# Minibinder variants against a bacterial DUF2132 domain-containing protein

Target, a DUF2132 domain-containing protein: MRVQSLNGVTLESLLTRLVDHYGWHELGRRIDINCFRSDPSVKSSLKFLRRTPWARAEVEALFLETEFPG

Starting minibinder: MEIEAFQLNDPYPDGPTGDAIVFFIKEKGKPGGILVYDKKEKVYHFYFLAKKFSKEERKEYFKVLKEIVEELLKGKKVIYHILQ

Computed backbone of the complex, before any changes:
């Protein structure tokens, strides 16, 4: 199997786009992560995601499922 | 079944997670699984994204994805998870 690289896509940019699209409330409803509901910020969320494989997986999955307006 | 794999790079790897590989199920237009390498524990974690699939789809897709991951990472330790 060949693995393709998505150059230029970082976890920060991916999360920022999700927050811009859904807002923190809806994002916290879709993904069961406390930092999305309690005093949320991109900075604190990134810290959590970078140390928490399951949470990163959920966030990345949501990004790939989301149809962003073009 | 056609599966595409994409690697996402994180330039700020300040924890156990590093690069991730996303397995996209082309026919469904959905990601089916995510493979994450834990650099501190030196182990792979595969997360099957079961939430958006029916019971029947879960059985079929997890089987296929697990076979792909086992072939890709032959001889390496992988811990499998189901995200629901």
């Amino acid at each position: 199997m060949r693995v393709q690289s998505l150059n230029g896509v970082t976890l920060e940019s991916l999360l920022t786009r999700l927050v811009d699209h859904y807002g923190w409330h809806e994002l916290g409803r879709r993904i069961d992560i406390n930092c999305f509901r309690s005093d949320p910020s991109v900075k604190s969320s990134l810290k959590f995601l970078r140390r928490t494989p399951w949470a990163r997986a959920e966030v990345e999955a949501l990004f790939l499922e989301t149809e962003f307006p073009g | 079944m056609e599966i595409e794999a994409f690697q996402l790079n994180d330039p700020y790897p300040d924890g156990p997670t590093g690069d991730a590989i996303v397995f996209f199920i082309k026919e469904k237009g959905k990601p089916g699984g995510i493979l994450v390498y834990d650099k501190k524990e030196k182990v792979y974690h595969f997360y099957f994204l079961a939430k958006k699939f029916s019971k029947e789809e879960r059985k079929e897709y997890f089987k296929v994805l697990k076979e792909i991951v086992e072939e890709l990472l032959k001889g390496k330790k992988v811990i499998y998870h189901i995200l629901q």

All structures and binding outcomes here are predictions, with no measured affinities behind them.

## The binder's sheet and loops against the target's helical face

The first variant, carrying binder substitutions F24W and K52R, scored level with the start, which remained the working design. W24 lay against target L64 and E65, where F24 had only grazed L64, and R52 formed a salt bridge with target E58. The added contacts brought no predicted gain.

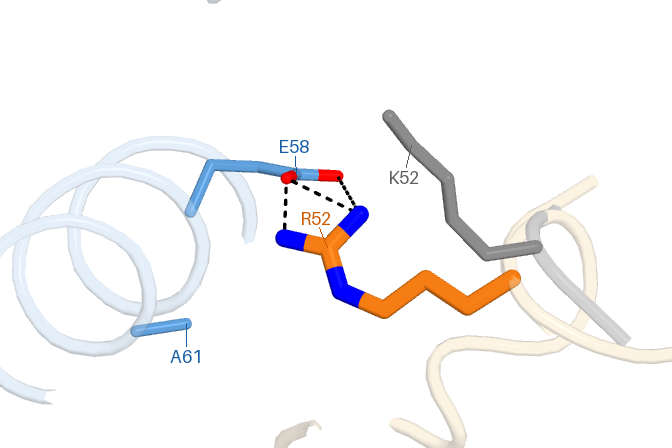
K52R near target E58 and A61, with the old side chain in gray (overlaid on the new pose), the new one in orange and target residues in blue. In every panel, a dashed line is a polar contact in that particular model; a bond that most other predictions lack is treated as absent in the text.

T17S with L49F was predicted to be tolerated, without benefit, and was not kept. S17 lost threonine's hydrogen bonds to target R50 and its contact with target P53, while binder position 49 moved from target A61 to A57. Those hydrogen bonds seemed dispensable.

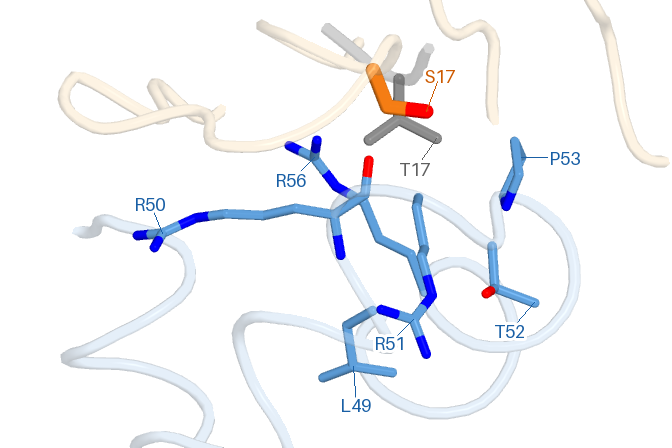
T17S near target R50, P53 and R56.

Y12Q with T17Y came out ahead in the prediction and became the working design. Q12 still touched target R50. Y17 gave up the bonds to that arginine but rested on target P53. Aromatic rings stack well on proline, although either substitution could have supplied the gain.

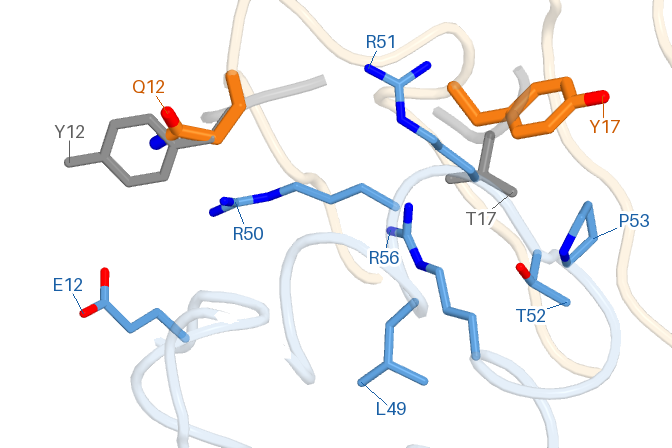
T17Y and Y12Q near target R50, R51 and P53.

The variant with N9R and V36Y was predicted to bind much more tightly and was carried forward. N9 had only skimmed the target, whereas R9 formed backbone hydrogen bonds with target V9 and L11. V36 had reached only target P53; Y36 also covered target R56 and A57, hydrogen bonding to the A57 backbone and to E60. The larger, polar-tipped ring plausibly suited this partly charged surface, but neither substitution was tested alone.

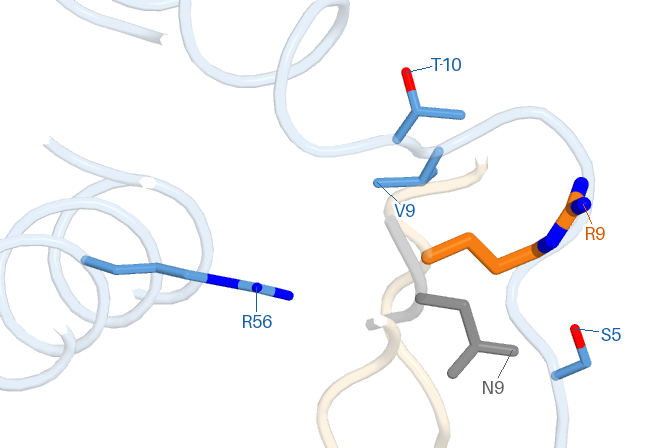
N9R near target S5, V9, T10 and R56.

D10L with Y17T was predicted to be severely damaging and was dropped. D10 had touched target L11 and formed a salt bridge with target R50, while Y17 had covered target P53. The variant could not be placed reliably on the target. Since threonine had served at position 17 earlier, losing the aspartate was the likelier cause.

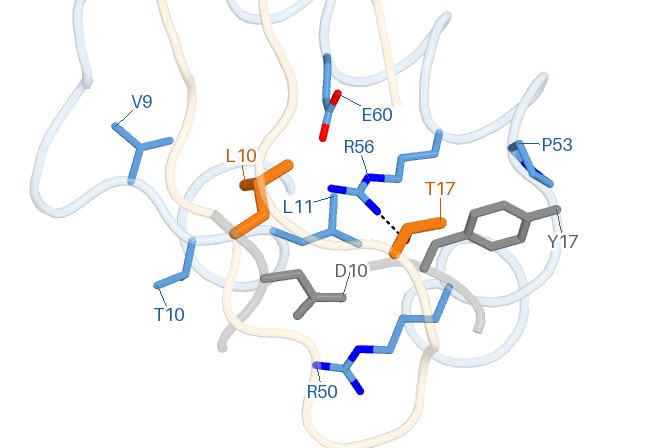
D10L and Y17T near target L11, R50 and P53.

## The target's N-terminal segment and acidic patch

F6Y with L8F scored far below the working design. Y6 lost phenylalanine's contact with target L64. L8 had met target V9 and E60, and F8 additionally reached target L6, L14, F63 and L64. Elsewhere, binder L49 left target A61 and binder K51 lost its salt bridge to target E58, so the extra bulk may have shifted the binder.

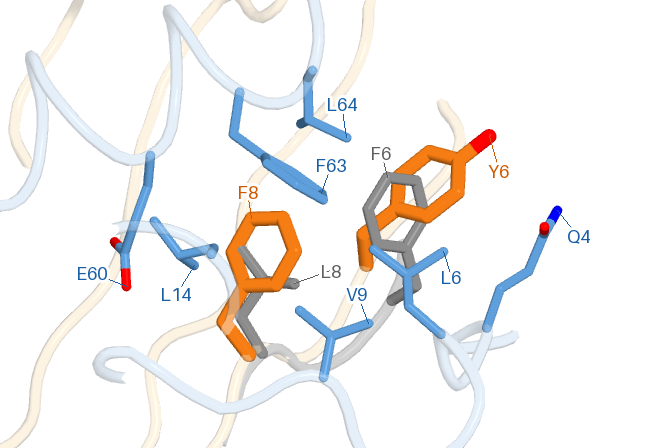
L8F and F6Y among target L6, V9, L14, F63 and L64.

Together, K52R and I68S were predicted to stabilize the complex, and both were kept. K52 had paired with target E65, while R52 bridged target E58 and E65, as arginine's broad charged group allows. S68 stayed against target M1, and binder L72 gained contact with target V3. K52R had brought no gain alongside F24W, so the partner substitution or the changed background probably mattered.

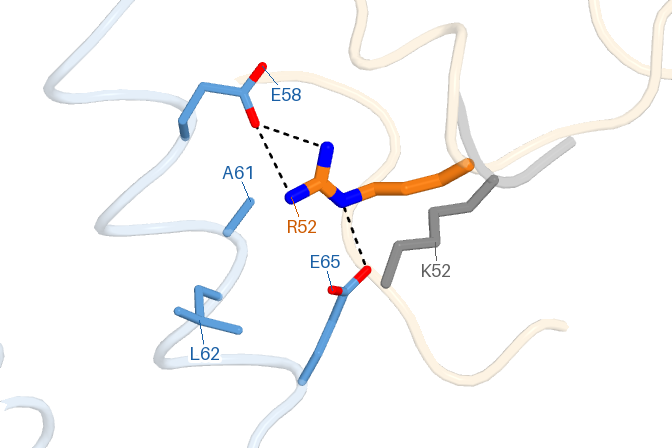
K52R near target E58, A61 and E65.

L8S with I21K was predicted to bind much more weakly and was discarded. S8 touched target L6 and hydrogen bonded to E60 but no longer met V9. K21 lost isoleucine's hold on target V3, and binder I3 and A5 came away from target M1. Polar side chains appeared ill suited to this hydrophobic stretch.

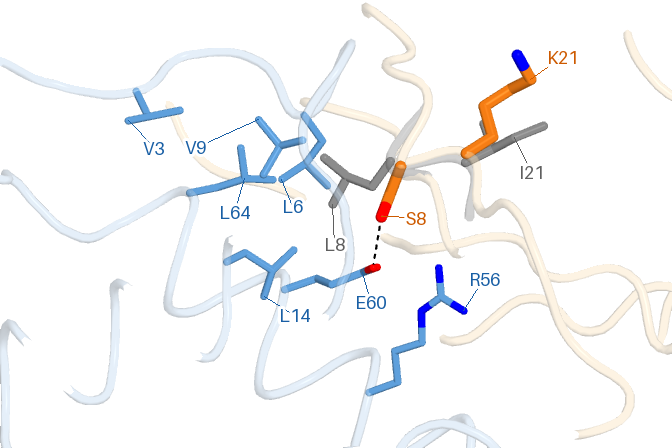
L8S and I21K near target V3, L6, V9 and E60.

K30D with L83Y fell far behind in the prediction, leaving the working design unchanged. Where K30 had been loosely near target E65, D30 put one negative charge beside another. Y83 touched target W54 and E58, as leucine had. Repulsion was a plausible cause, though the larger ring could also have contributed.

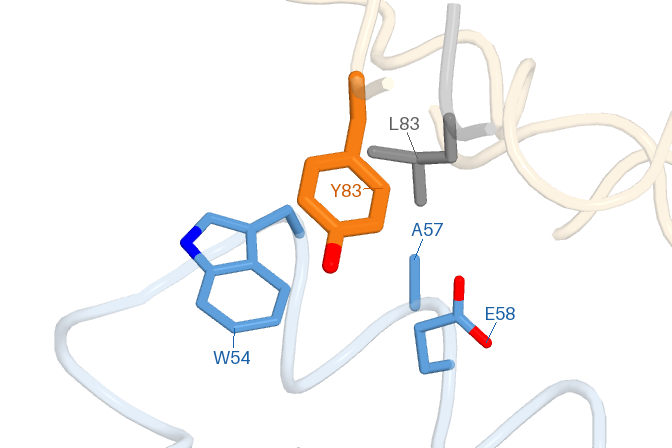
L83Y near target W54, A57 and E58.

## The target helix from P53 to E65

G18A with A20L was predicted to destabilize the complex greatly and was set aside. A18 lost glycine's backbone hydrogen bond to target R56. L20 reached target P53, R56 and A57, where alanine had made little contact, but binder R9 lost its backbone pairing with target V9 and L11. The larger side chains may have wedged the partners apart.

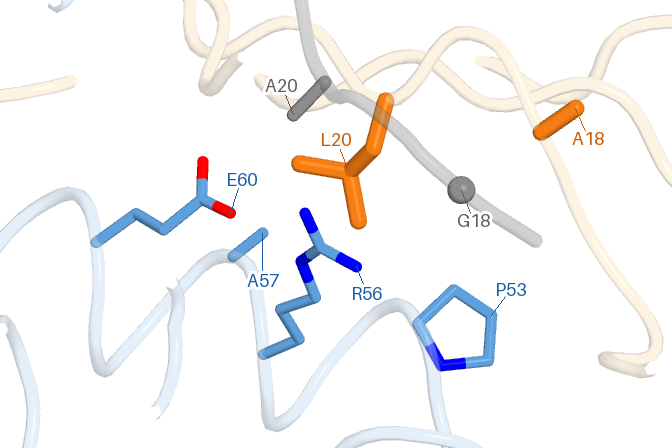
A20L and G18A near target P53, R56, A57 and E60.

K30R with Y36F scored below the working design. R30 gained a salt bridge to target E65. F36 still covered target P53, R56 and A57 but, lacking the hydroxyl, made no hydrogen bonds to A57 or E60. This suggested that the tyrosine's bonds were worth more than the new charge pair.

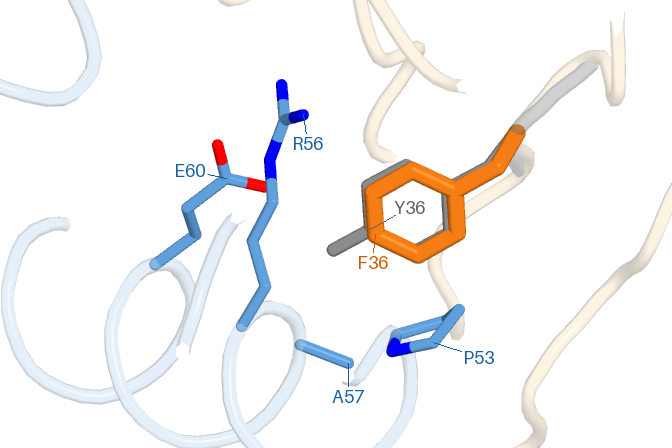
Y36F near target P53, R56, A57 and E60.

P31V with I34V was predicted to be advantageous and became the working design. V31 retained proline's contacts with target A61, L64 and E65 and added a backbone hydrogen bond to E65, possibly through the amide hydrogen that proline lacks. V34 kept target A57 but released E60, while binder L8 gained target L14 and L64. The contributions of the two valines could not be separated.

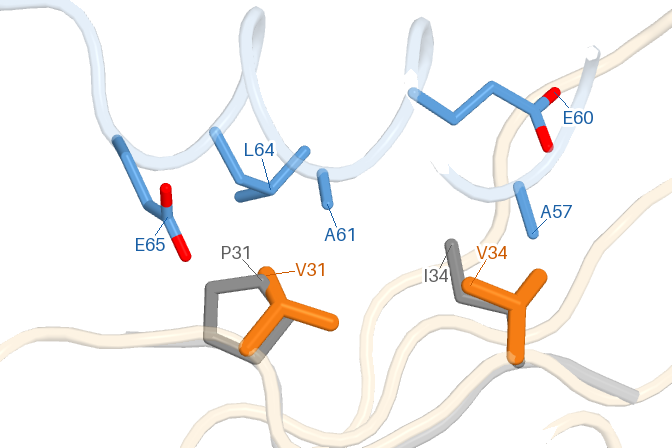
P31V and I34V along target A57, E60, A61, L64 and E65.

The variant with D10Y and Y36Q was predicted to bind more weakly and was not kept. Y10 met target V9, T10 and L11 and hydrogen bonded to E60, but forfeited aspartate's salt bridges to target R50 and R56. Q36 hydrogen bonded to target E60 and the P53 backbone without the ring's close fit against the helix. The new contacts apparently could not replace the lost charge and aromatic surface.

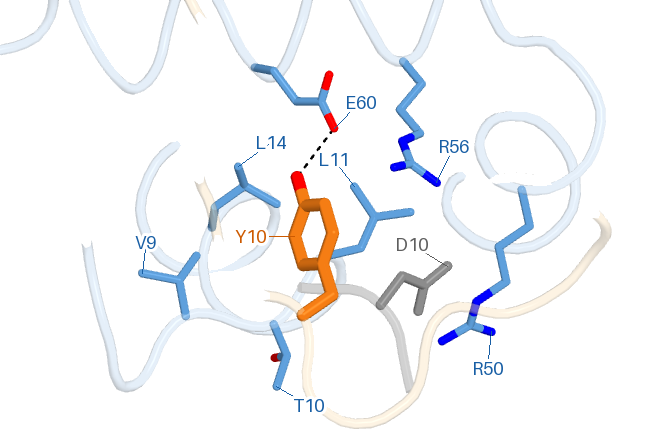
D10Y near target V9, L11, R50, R56 and E60.

## The binder's first strand and the surrounding rim

L8I with R9H was predicted to be tolerated, and the working design stood. I8 kept target L14 and E60 and gained T10, while losing L6, V9 and L64. H9 made the same backbone bonds to target V9 and L11 as arginine, suggesting that the main chain mattered more here than the charge.

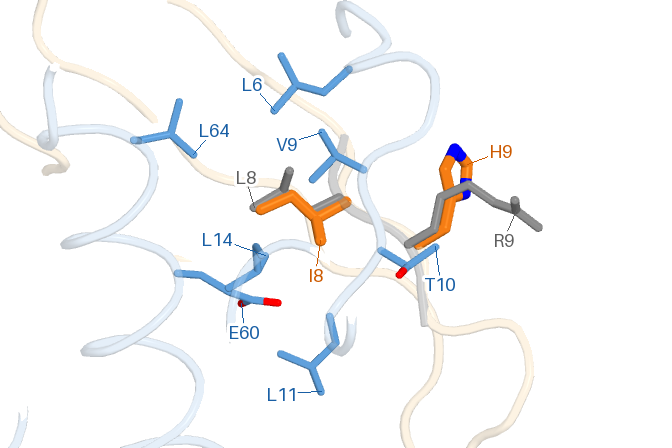
L8I and R9H near target V9, T10, L11, L14 and E60.

I3Y with A5Y scored about level with the working design and was not adopted. Y3 lost contact with target M1. Y5 kept target V3 but lost M1 and the backbone bond to Q4. New contacts from binder Q7 to target S5 and L6 may have compensated.

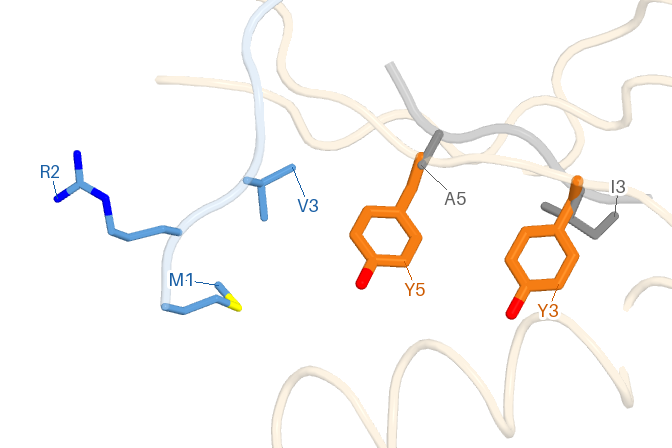
A5Y and I3Y near target M1, R2 and V3.

L8F with D19P came out far behind in the prediction and was dropped. F8 kept target L6, V9 and E60 but lost L14 and L64, and binder R9 lost its backbone pairing. Position 19 only brushed target R56 before and after. Proline may have strained the loop, but the poor showing of both F8 variants pointed toward the ring.

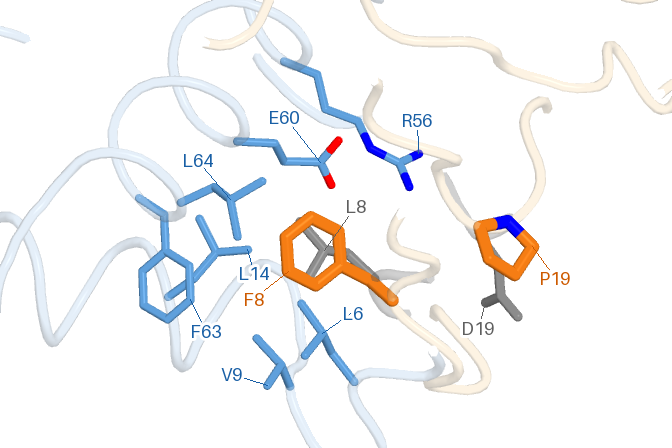
L8F and D19P near target L6, V9, R56 and E60.

Y17V with V31W was predicted to destabilize the complex, so neither was kept. V17 scarcely reached target P53, on which tyrosine had rested. W31 held only target L64, losing A61 and E65 along with the backbone hydrogen bond. One side chain was perhaps too small and the other too large.

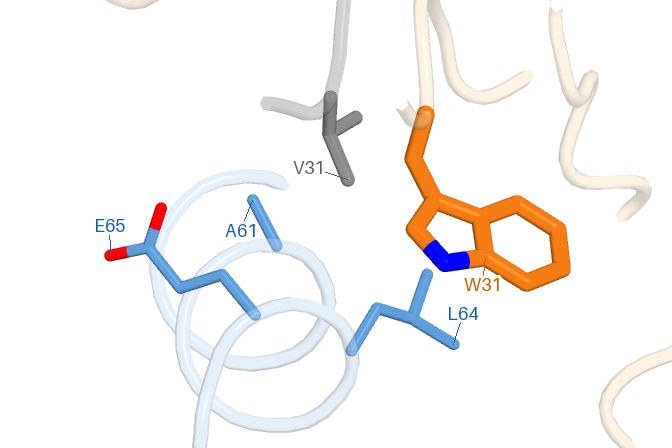
V31W near target A61, L64 and E65.

## The whole interface

The best design carried N9R, Y12Q, T17Y, P31V, I34V, V36Y, K52R and I68S. It was predicted to bind far more tightly than the start, with a confidently modelled interface.

Final minibinder: MEIEAFQLRDPQPDGPYGDAIVFFIKEKGKVGGVLYYDKKEKVYHFYFLAKRFSKEERKEYFKVLKESVEELLKGKKVIYHILQ

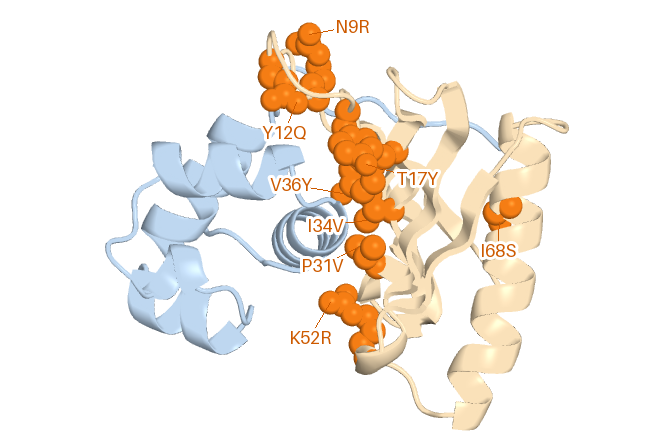
The final complex, with the target in pale blue, the binder in pale orange and side chains that differ from the start as orange spheres.

Because substitutions came in pairs, the preferences of single positions are inferences. Along the target's N-terminal segment, the predictions favored leucine or isoleucine at binder position 8, a hydrophobic residue at 21 against target V3, and backbone pairing from position 9 to target V9 and L11. That pairing was disrupted in several variants that scored lower.

On the helical face, they favored binder Y36, with its ring on target P53, R56 and A57 and its hydroxyl available to E60. Around it, the preferred binder had tyrosine at 17, small residues at 18 and 20, and valines at 31 and 34. Charges were complementary, with binder D10 facing target R50 and R56, and binder R52 facing target E58 and E65.

The predictions argued against phenylalanine or serine at binder position 8, lysine at 21, added bulk at 18 and 20, an acid at 30, tryptophan at 31, and removing the charge at 10 or the ring or hydroxyl at 36. Extra local contacts did not make up for disturbing these anchors.